User: The target is a pyridoxamine 5'-phosphate oxidase family protein from Actinomycetota, possibly one domain of it. Where does this nanobody sit on it?

Target: MSIQIALEDLVELAPEYGPSAYAVVGTDAGPPRITHSPVTFTPHGELVVDIGRSSHRALAERPALALLWPATNEQSMSLIVDCEVVGSLDLDDGGEVRLRPTGAVRHRPA

Starting nanobody: EVQLVESGGGVVQPGGSLRLSCVASRIDFGPGSKAWYRQTPGNQRDWLATILEDGSAIYADSVKGRFTVSRDNAKNTVYLQMNSLRPEDTALYYCRDTRKDYWGQGTLVTVSS

The predicted pose of the binder on its target:
């Protein structure tokens, strides 16, 4: 079960979830890349994720990803944020990527 | 319905230049990322370049230094400037809106003496 979250509410919701999320980056062939990565919410509605070089290379072709903060207990809900890459790709070194959220849901474990 | 239309392809000699255009027909294509690909018969589409929302660009090694992608958001248009063309650049060139996975129909570039 998913509950839609208004994008302007993400900054106020973020403190419930901690400073890291699972970044899910699609690939052309095979499973997506998934890494537990630091995420910062900015006051202007962007997010910043710190991810490795191989994720930057996958994003060059498909500059979208999802961020997942899992639920920590039976009374909490996971947070899933879909994002587009705004800038800061570095195919040689990786690092911080600037993201714009495009959709957000809270998800209840079964 | 969203349409992407590529144009500017043609026949050029090796070492020549072409500028391709990709025009989107819908306002909801906004500032999102756009990409260029090319394809030869019997092969998969090869990624060439992506221009991000902030205007920065990333290139495949095979075209870096020869091709330049740019955008004009007021005209809802993305460009690919191709310089120092080689016979192996002969292909059907596509633009793509990476947010919605929309593709154009392609414009043919032939590099031949």
């Amino acid at each position: 079960m998913s509950i839609q979250i208004a994008l302007e509410d993400l900054v106020e919701l973020a403190p419930e979830y901690g400073p890291s999320a699972y970044a899910v980056v699609g690939t052309d062939a095979g499973p997506p890349r998934i890494t537990h990565s630091p995420v910062t919410f900015t006051p202007h509605g962007e997010l910043v994720v710190d991810i490795g070089r191989s994720s930057h290379r996958a994003l060059a072709e498909r500059p979208a990803l999802a961020l997942l903060w899992p639920a920590t207990n039976e009374q909490s809900m996971s947070l899933i944020v879909d994002c587009e890459v705004v800038g800061s790709l570095d195919l040689d070194d990786g690092g911080e990527v600037r993201l714009r959220p495009t959709g957000a849901v809270r998800h209840r474990p079964a | 319905e969203v349409q992407l239309v590529e144009s500017g392809g043609g026949v050029v000699q090796p070492g020549g230049s072409l500028r391709l255009s990709c025009v989107a027909s819908r306002i909801d294509f906004g500032p999102g990322s756009k990409a260029w690909y090319r394809q030869t018969p019997g092969n998969q589409r090869d990624w060439l370049a992506t221009i991000l929302e902030d205007g920065s660009a990333i290139y495949a090694d095979s075209v870096k230094g020869r091709f330049t992608v740019s955008r004009d958001n007021a005209k809802n248009t993305v460009y690919l400037q191709m310089n120092s063309l080689r016979p192996e650049d002969t292909a059907l060139y596509y633009c793509r809106d990476t947010r919605k996975d929309y593709w154009g129909q392609g414009t043919l570039v032939t590099v031949s003496s």

Advisor: The modelled site runs from a helix end into a loop, at target A60 to P63, and along a strand and loop from E84 to L91, with R98 and R100 on another strand. The nanobody's framework meets the helix, CDR2 lies along target V85 to L91, and CDR3 reaches target E61, P63 and E84. Numbering is sequential along each chain. All structures and binding changes here are computed, not measured.

User: The first trial is L52A/S56L/T98N. In CDR2, L52 rests on target P63, V85, G87 and L89, and S56 grazes G87; in CDR3, T98 lies against target P63. Does binding improve over the start?

Advisor: No, predicted binding declines sharply, and no reliable pose emerges. Alanine probably gives up much of leucine's nonpolar packing, though any of the three mutations could contribute.

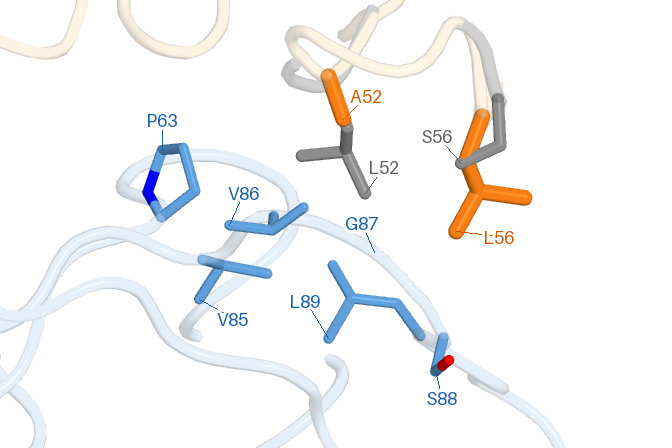
L52A/S56L overlaid on the earlier pose by target P63 and V85 to L89, with old side chains gray, new ones orange and target residues blue. Dashes in these pictures mark polar contacts in a single prediction; some don't hold up in repeat predictions, and the text doesn't count them.

User: CDR1's S33 lightly touches target P63 and V85. Is S33K likely to harm binding?

Advisor: Yes, it is predicted to be very harmful. The nanobody cannot be placed with confidence. A long, charged lysine may not fit beside these nonpolar residues.

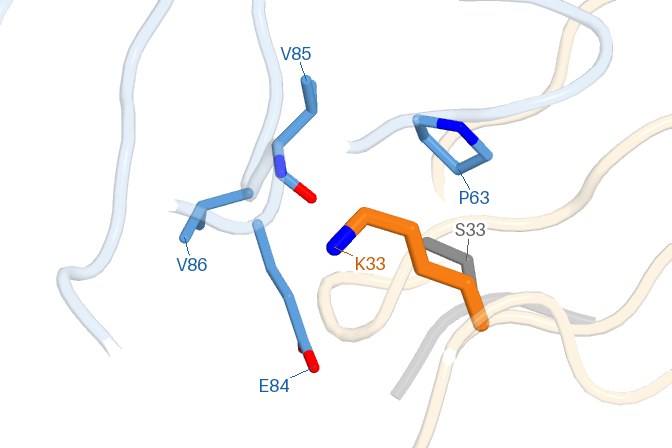
S33K overlaid on the earlier pose, near target P63, E84, V85 and V86.

User: CDR1's G32 just reaches target E84. With G32V, would the nanobody hold on more firmly?

Advisor: Yes, more firmly in the prediction, and this becomes the working design. Valine makes no lasting target contact, so the contacts do not explain the gain. Replacing flexible glycine may steady the loop.

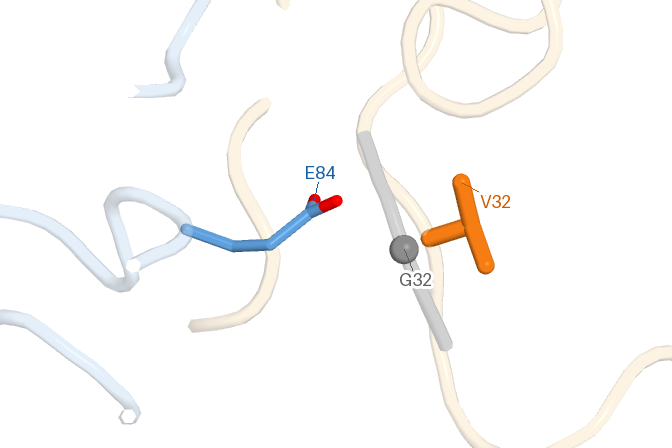
G32V beside target E84.

User: Binder S56 skims target G87 and S88. Does S56H gain or lose affinity against the working design?

Advisor: It loses predicted affinity. Histidine presses on both residues, and binder R96 and R99 gain salt bridges to target D28 and E84. However, binder L52 leaves target L89, while binder D54 trades its backbone hydrogen bond with target V86 for a bond to G87 and loses its salt bridge to target R98. The larger ring seems to displace more useful CDR2 contacts.

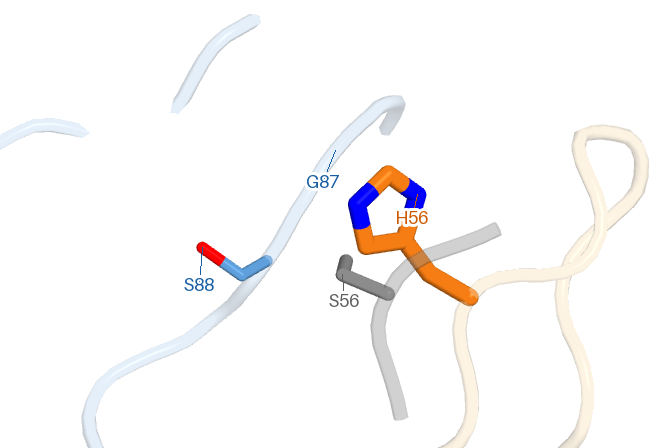
S56H beside target G87 and S88.

User: Binder L52 covers the patch around target V85, D54 pairs with target V86 and R98, and CDR3's R96 bonds to target E61's backbone while lying against R62. Does L52F/D54E/R96S strengthen or weaken the complex?

Advisor: It greatly weakens the modelled complex, leaving no dependable pose. Two larger side chains may upset CDR2's fit, and serine lacks arginine's reach, but their effects cannot be separated.

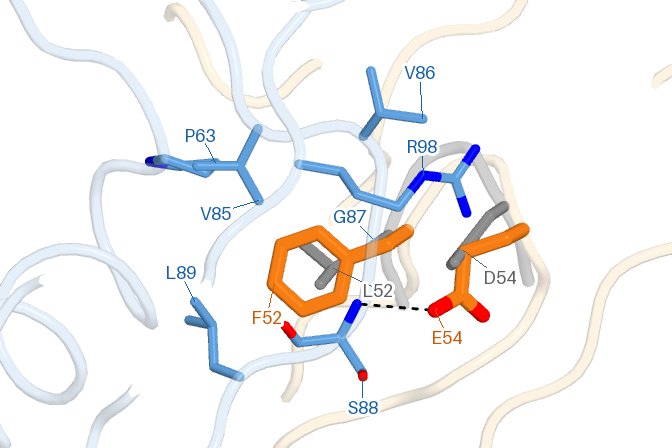
L52F/D54E with target P63, V85 to L89 and R98.

User: Binder T98 sits against target P63. Classify the effect of T98P on binding.

Advisor: Essentially unchanged in the prediction, so the working design keeps threonine. Proline still meets target P63, while binder R96 loses its hydrogen bond to target E61's backbone. Either small side chain apparently supplies the packing needed here.

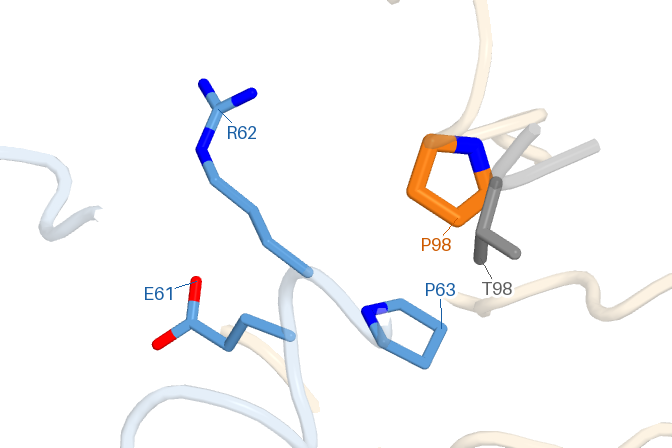
T98P near target E61, R62 and P63.

User: Next is D28T/T98P/R99L. CDR1's D28 has no stable target contact, T98 meets target P63, and CDR3's R99 lies on target E84, near the like charge of target R100. Does binding improve?

Advisor: Yes, predicted binding improves, and all three mutations join G32V in the working design. Binder T28 stays out of contact, P98 keeps target P63, and L99 covers target P63, A64 and E84. The gain comes despite binder R96 losing its bond to target E61 and binder D101 its salt bridge to target R62. Leucine plausibly adds nonpolar packing and removes repulsion, but its contribution is not isolated.

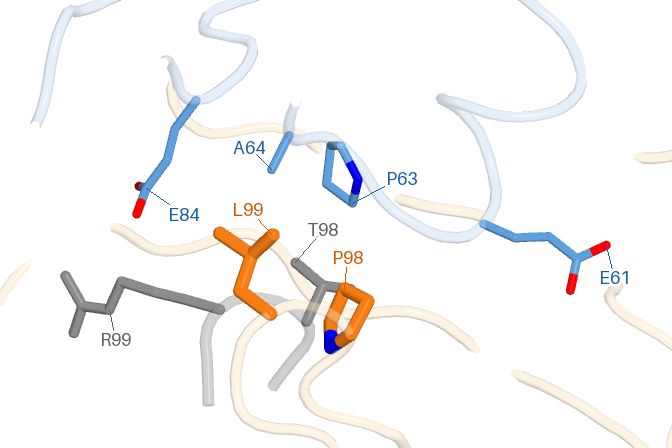
T98P/R99L with target E61, P63, A64 and E84.

User: CDR2's T50 hydrogen-bonds to the backbone of target A60. Is T50D likely to be harmful?

Advisor: Yes, the expected harm is large, and the pose becomes uncertain. Threonine's hydroxyl can donate a hydrogen bond to a backbone carbonyl. Charged aspartate cannot, and may be costly to bury there.

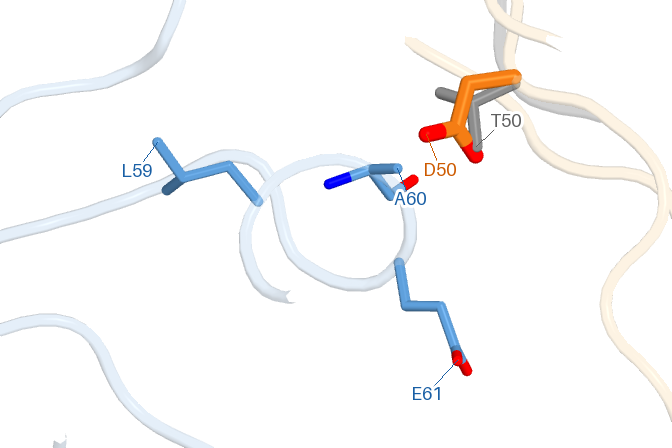
T50D overlaid on the earlier pose, by target L59, A60 and E61.

User: Binder L52 spans target P63, V85, G87 and L89. Would L52P give a firmer hold?

Advisor: No, the computed hold is less firm. Proline touches only target V86 and G87, although binder S56 now settles against target S88. The short ring probably cannot cover the nonpolar patch that leucine reaches.

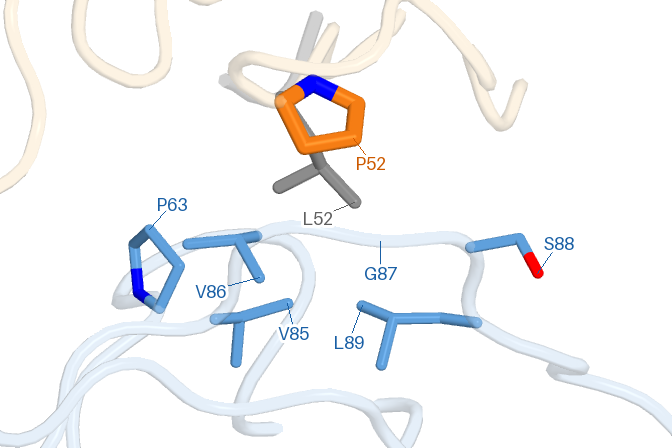
L52P with target P63 and V85 to L89.

User: Binder L99 rests on target P63, A64 and E84. Explain whether L99Y gains or loses affinity.

Advisor: It is predicted to lose affinity. Tyrosine keeps target A64 and E84 and adds a hydrogen bond to target T102, but gives up P63. The new bond apparently does not repay the loss of leucine's fit.

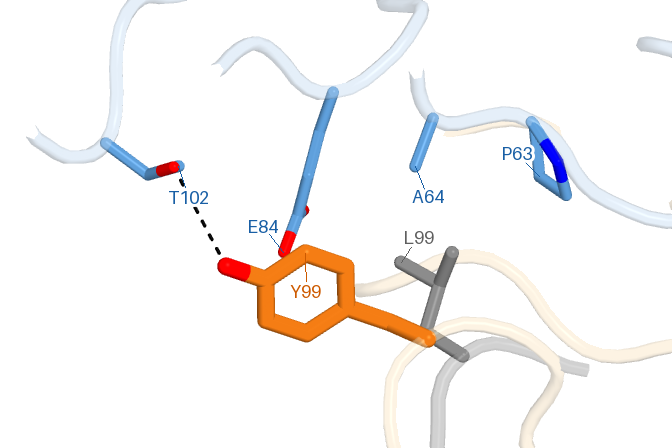
L99Y with target P63, A64, E84 and T102.

User: Binder S33 brushes target P63 and V85, L52 lies across that same patch, and L99 meets target P63, A64 and E84. Does S33F/L52F/L99R strengthen or weaken the complex?

Advisor: It weakens the predicted complex considerably. Binder F33 contacts target P63, E84 and V85, F52 retains leucine's partners, and R99 keeps only target E84. Two neighboring rings may crowd the patch while arginine sacrifices packing, though no single mutation can be blamed.

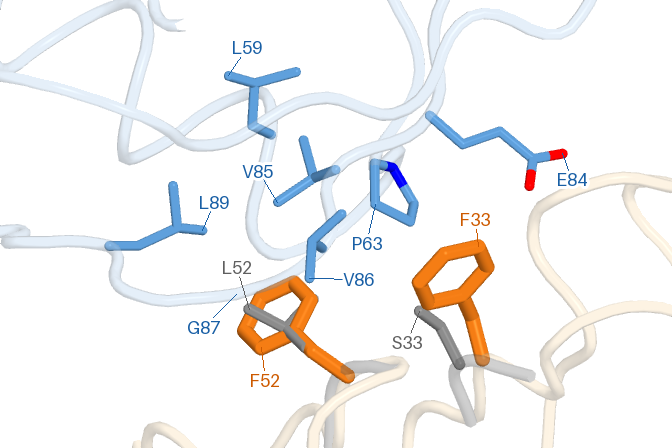
S33F/L52F with target P63, E84 to G87 and L89.

User: Binder S33 and S56 make glancing contacts, with target P63 and V85 and with G87 and S88 respectively, while L99 covers target P63, A64 and E84. Classify the effect of S33L/S56G/L99D.

Advisor: Predicted binding is greatly decreased, with no trustworthy pose. Aspartate would put a negative charge beside target E84, a plausible penalty, but added bulk at 33 or a looser CDR2 could also matter.

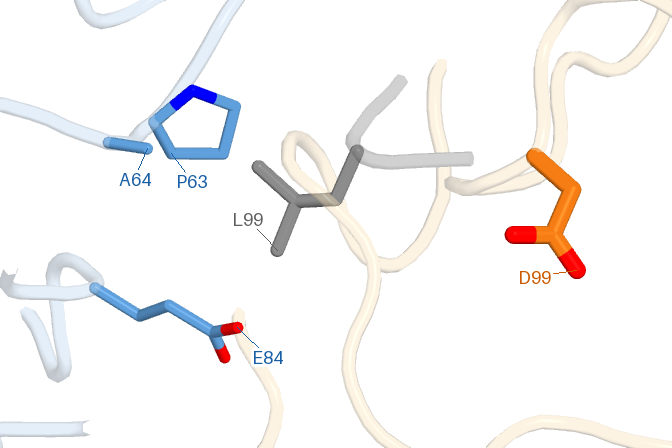
L99D overlaid on the earlier pose, by target P63, A64 and E84.

User: L99F puts a nonpolar ring where leucine touches target P63, A64 and E84. Does it improve on the working design?

Advisor: No, computed binding falls steeply. Phenylalanine touches the same residues, so the contacts alone do not explain it. Together with tyrosine, it suggests that this spot suits a branched aliphatic side chain better than a flat ring.

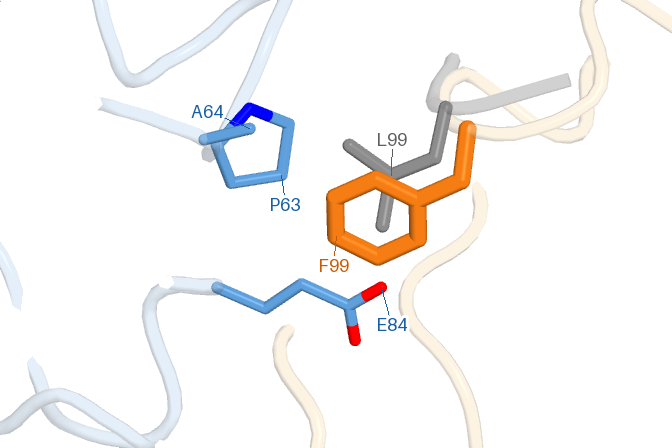
L99F with target P63, A64 and E84.

User: Binder R96 sits near target R62, another positive charge. Is R96E likely to be harmful?

Advisor: Yes, it is predicted to harm binding. Glutamate forms no persistent target contact, although binder L99 now touches target R62. The shorter side chain may be poorly placed for a salt bridge, so reversing a like charge need not create a useful pair.

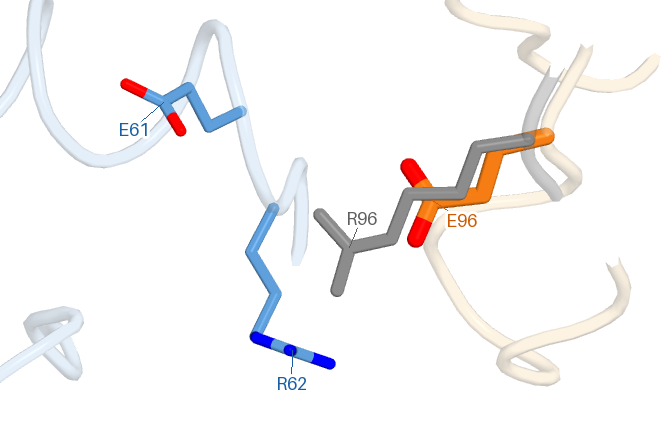
R96E near target E61 and R62.

User: Binder S33 grazes the patch at target P63 and V85 that L52 covers, and E53 forms a salt bridge to target R100 near target E84. Would S33F/L52P/E53D hold more firmly?

Advisor: No, far less firmly by prediction, and no clear pose emerges. L52P is already unfavorable alone; bulk at 33 and a shorter reach toward target R100 may compound it.

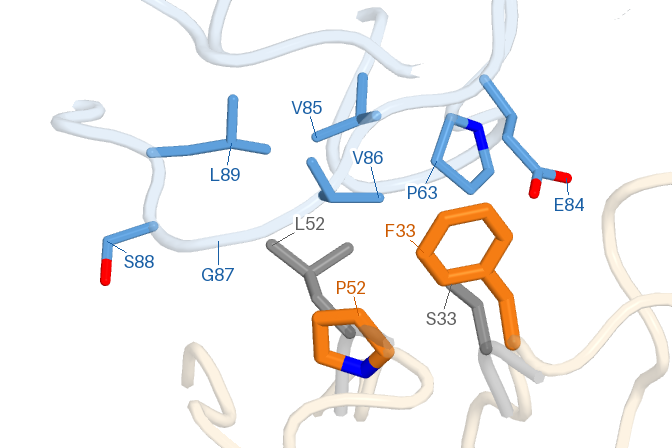
S33F/L52P with target P63 and E84 to L89.

User: CDR1's F29 has no consistent contact with the target. Does F29V gain or lose affinity?

Advisor: It gains predicted affinity and enters the working design. Valine makes no consistent contact either, so the cause is unclear. A smaller side chain might let CDR1 settle more favorably.

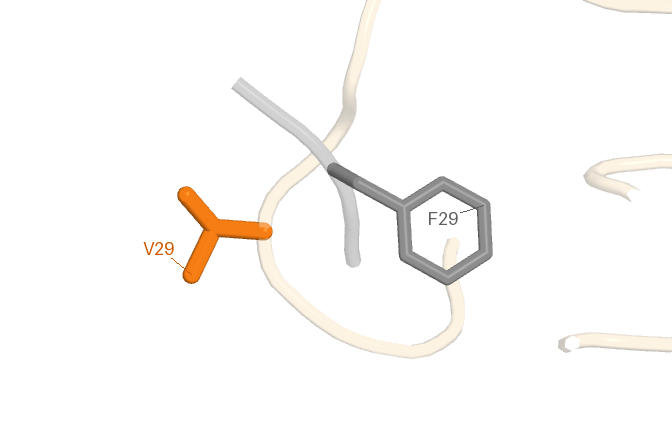
F29V, with no target residue close enough to be drawn.

User: Binder S33 still only skims target P63 and V85. Does S33F alone strengthen or weaken the complex?

Advisor: It weakens the modelled complex severely. The ring lies against target P63 and E84, but binder L52 loses target G87 and L89, and binder D54 loses its backbone bond to target V86. Bulk here seems to pry CDR2 off the strand, and limited room would also fit the lysine result.

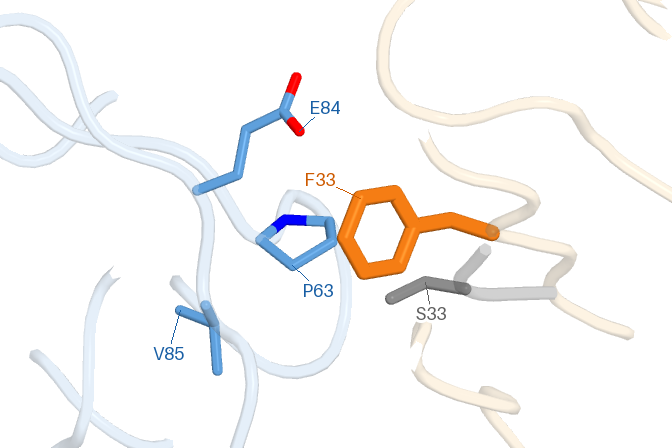
S33F with target P63, E84 and V85.

User: Binder S33 brushes target P63 and V85, S56 brushes target G87 and S88, and P98 rests on target P63 with a backbone hydrogen bond to R62. Classify the effect of S33A/S56H/P98S.

Advisor: Expected binding is greatly decreased. Binder A33 and S98 both meet target P63, and H56 grazes target S88 and L89. In the framework, Y37 loses its packing against target E61, and W47 against target L91, suggesting a shift of the whole interface. S56H is unfavorable alone, but the other mutations' shares are unknown.

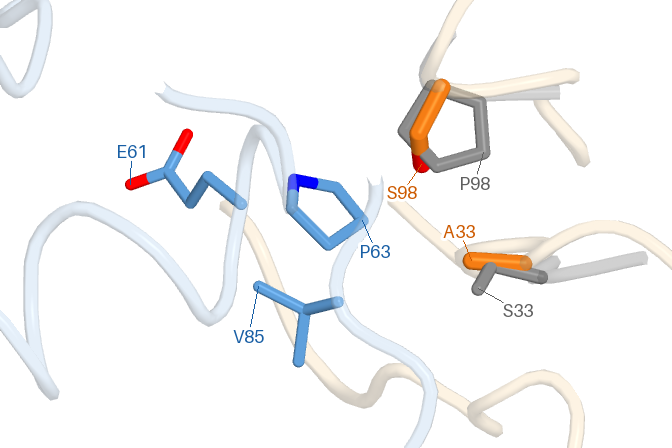
S33A/P98S with target E61, P63 and V85.

User: Which design comes out best overall?

Advisor: The one carrying D28T/F29V/G32V/T98P/R99L. Its predicted binding is far better than the starting nanobody's, and its interface is modelled with confidence.

Final nanobody: EVQLVESGGGVVQPGGSLRLSCVASRITVGPVSKAWYRQTPGNQRDWLATILEDGSAIYADSVKGRFTVSRDNAKNTVYLQMNSLRPEDTALYYCRDPLKDYWGQGTLVTVSS

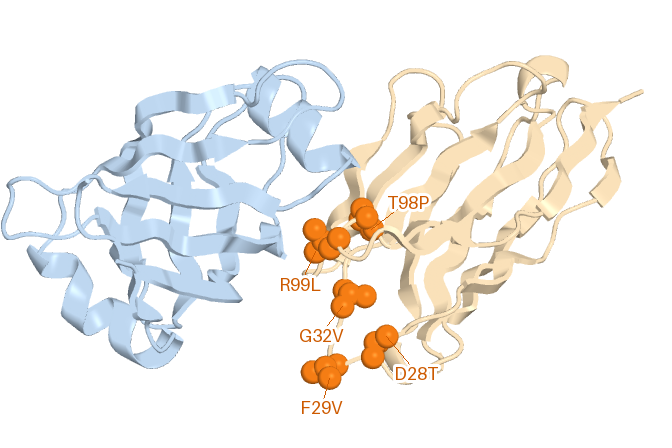
The whole final complex, with the target pale blue, the binder pale orange and side chains that differ from the start as orange spheres.

User: What does this target want from a binder?

Advisor: The predictions favor a CDR2 seated closely along the target strand. Leucine at binder 52 covers target P63, V85, G87 and L89, and I58 meets target L89 and L91. Acidic E53 and D54 make backbone hydrogen bonds with target V86 and salt bridges to target R100 and R98 respectively, though neither is tested alone.

At the helix, binder T50 offers a neutral hydrogen bond to target A60's backbone, while the aromatic Y37 and W47, never varied, lie against target E61. In CDR3, the predictions accept proline or threonine at 98, prefer leucine to aromatic rings at 99, and favor arginine over glutamate at 96. Valines at CDR1 positions 29 and 32 appear to help indirectly.

They disfavor bulky residues at binder 33, histidine at 56, aspartate at 50 and proline at 52. Above all, they count against gaining local contacts at the expense of CDR2's packing and its backbone pairing with target V86.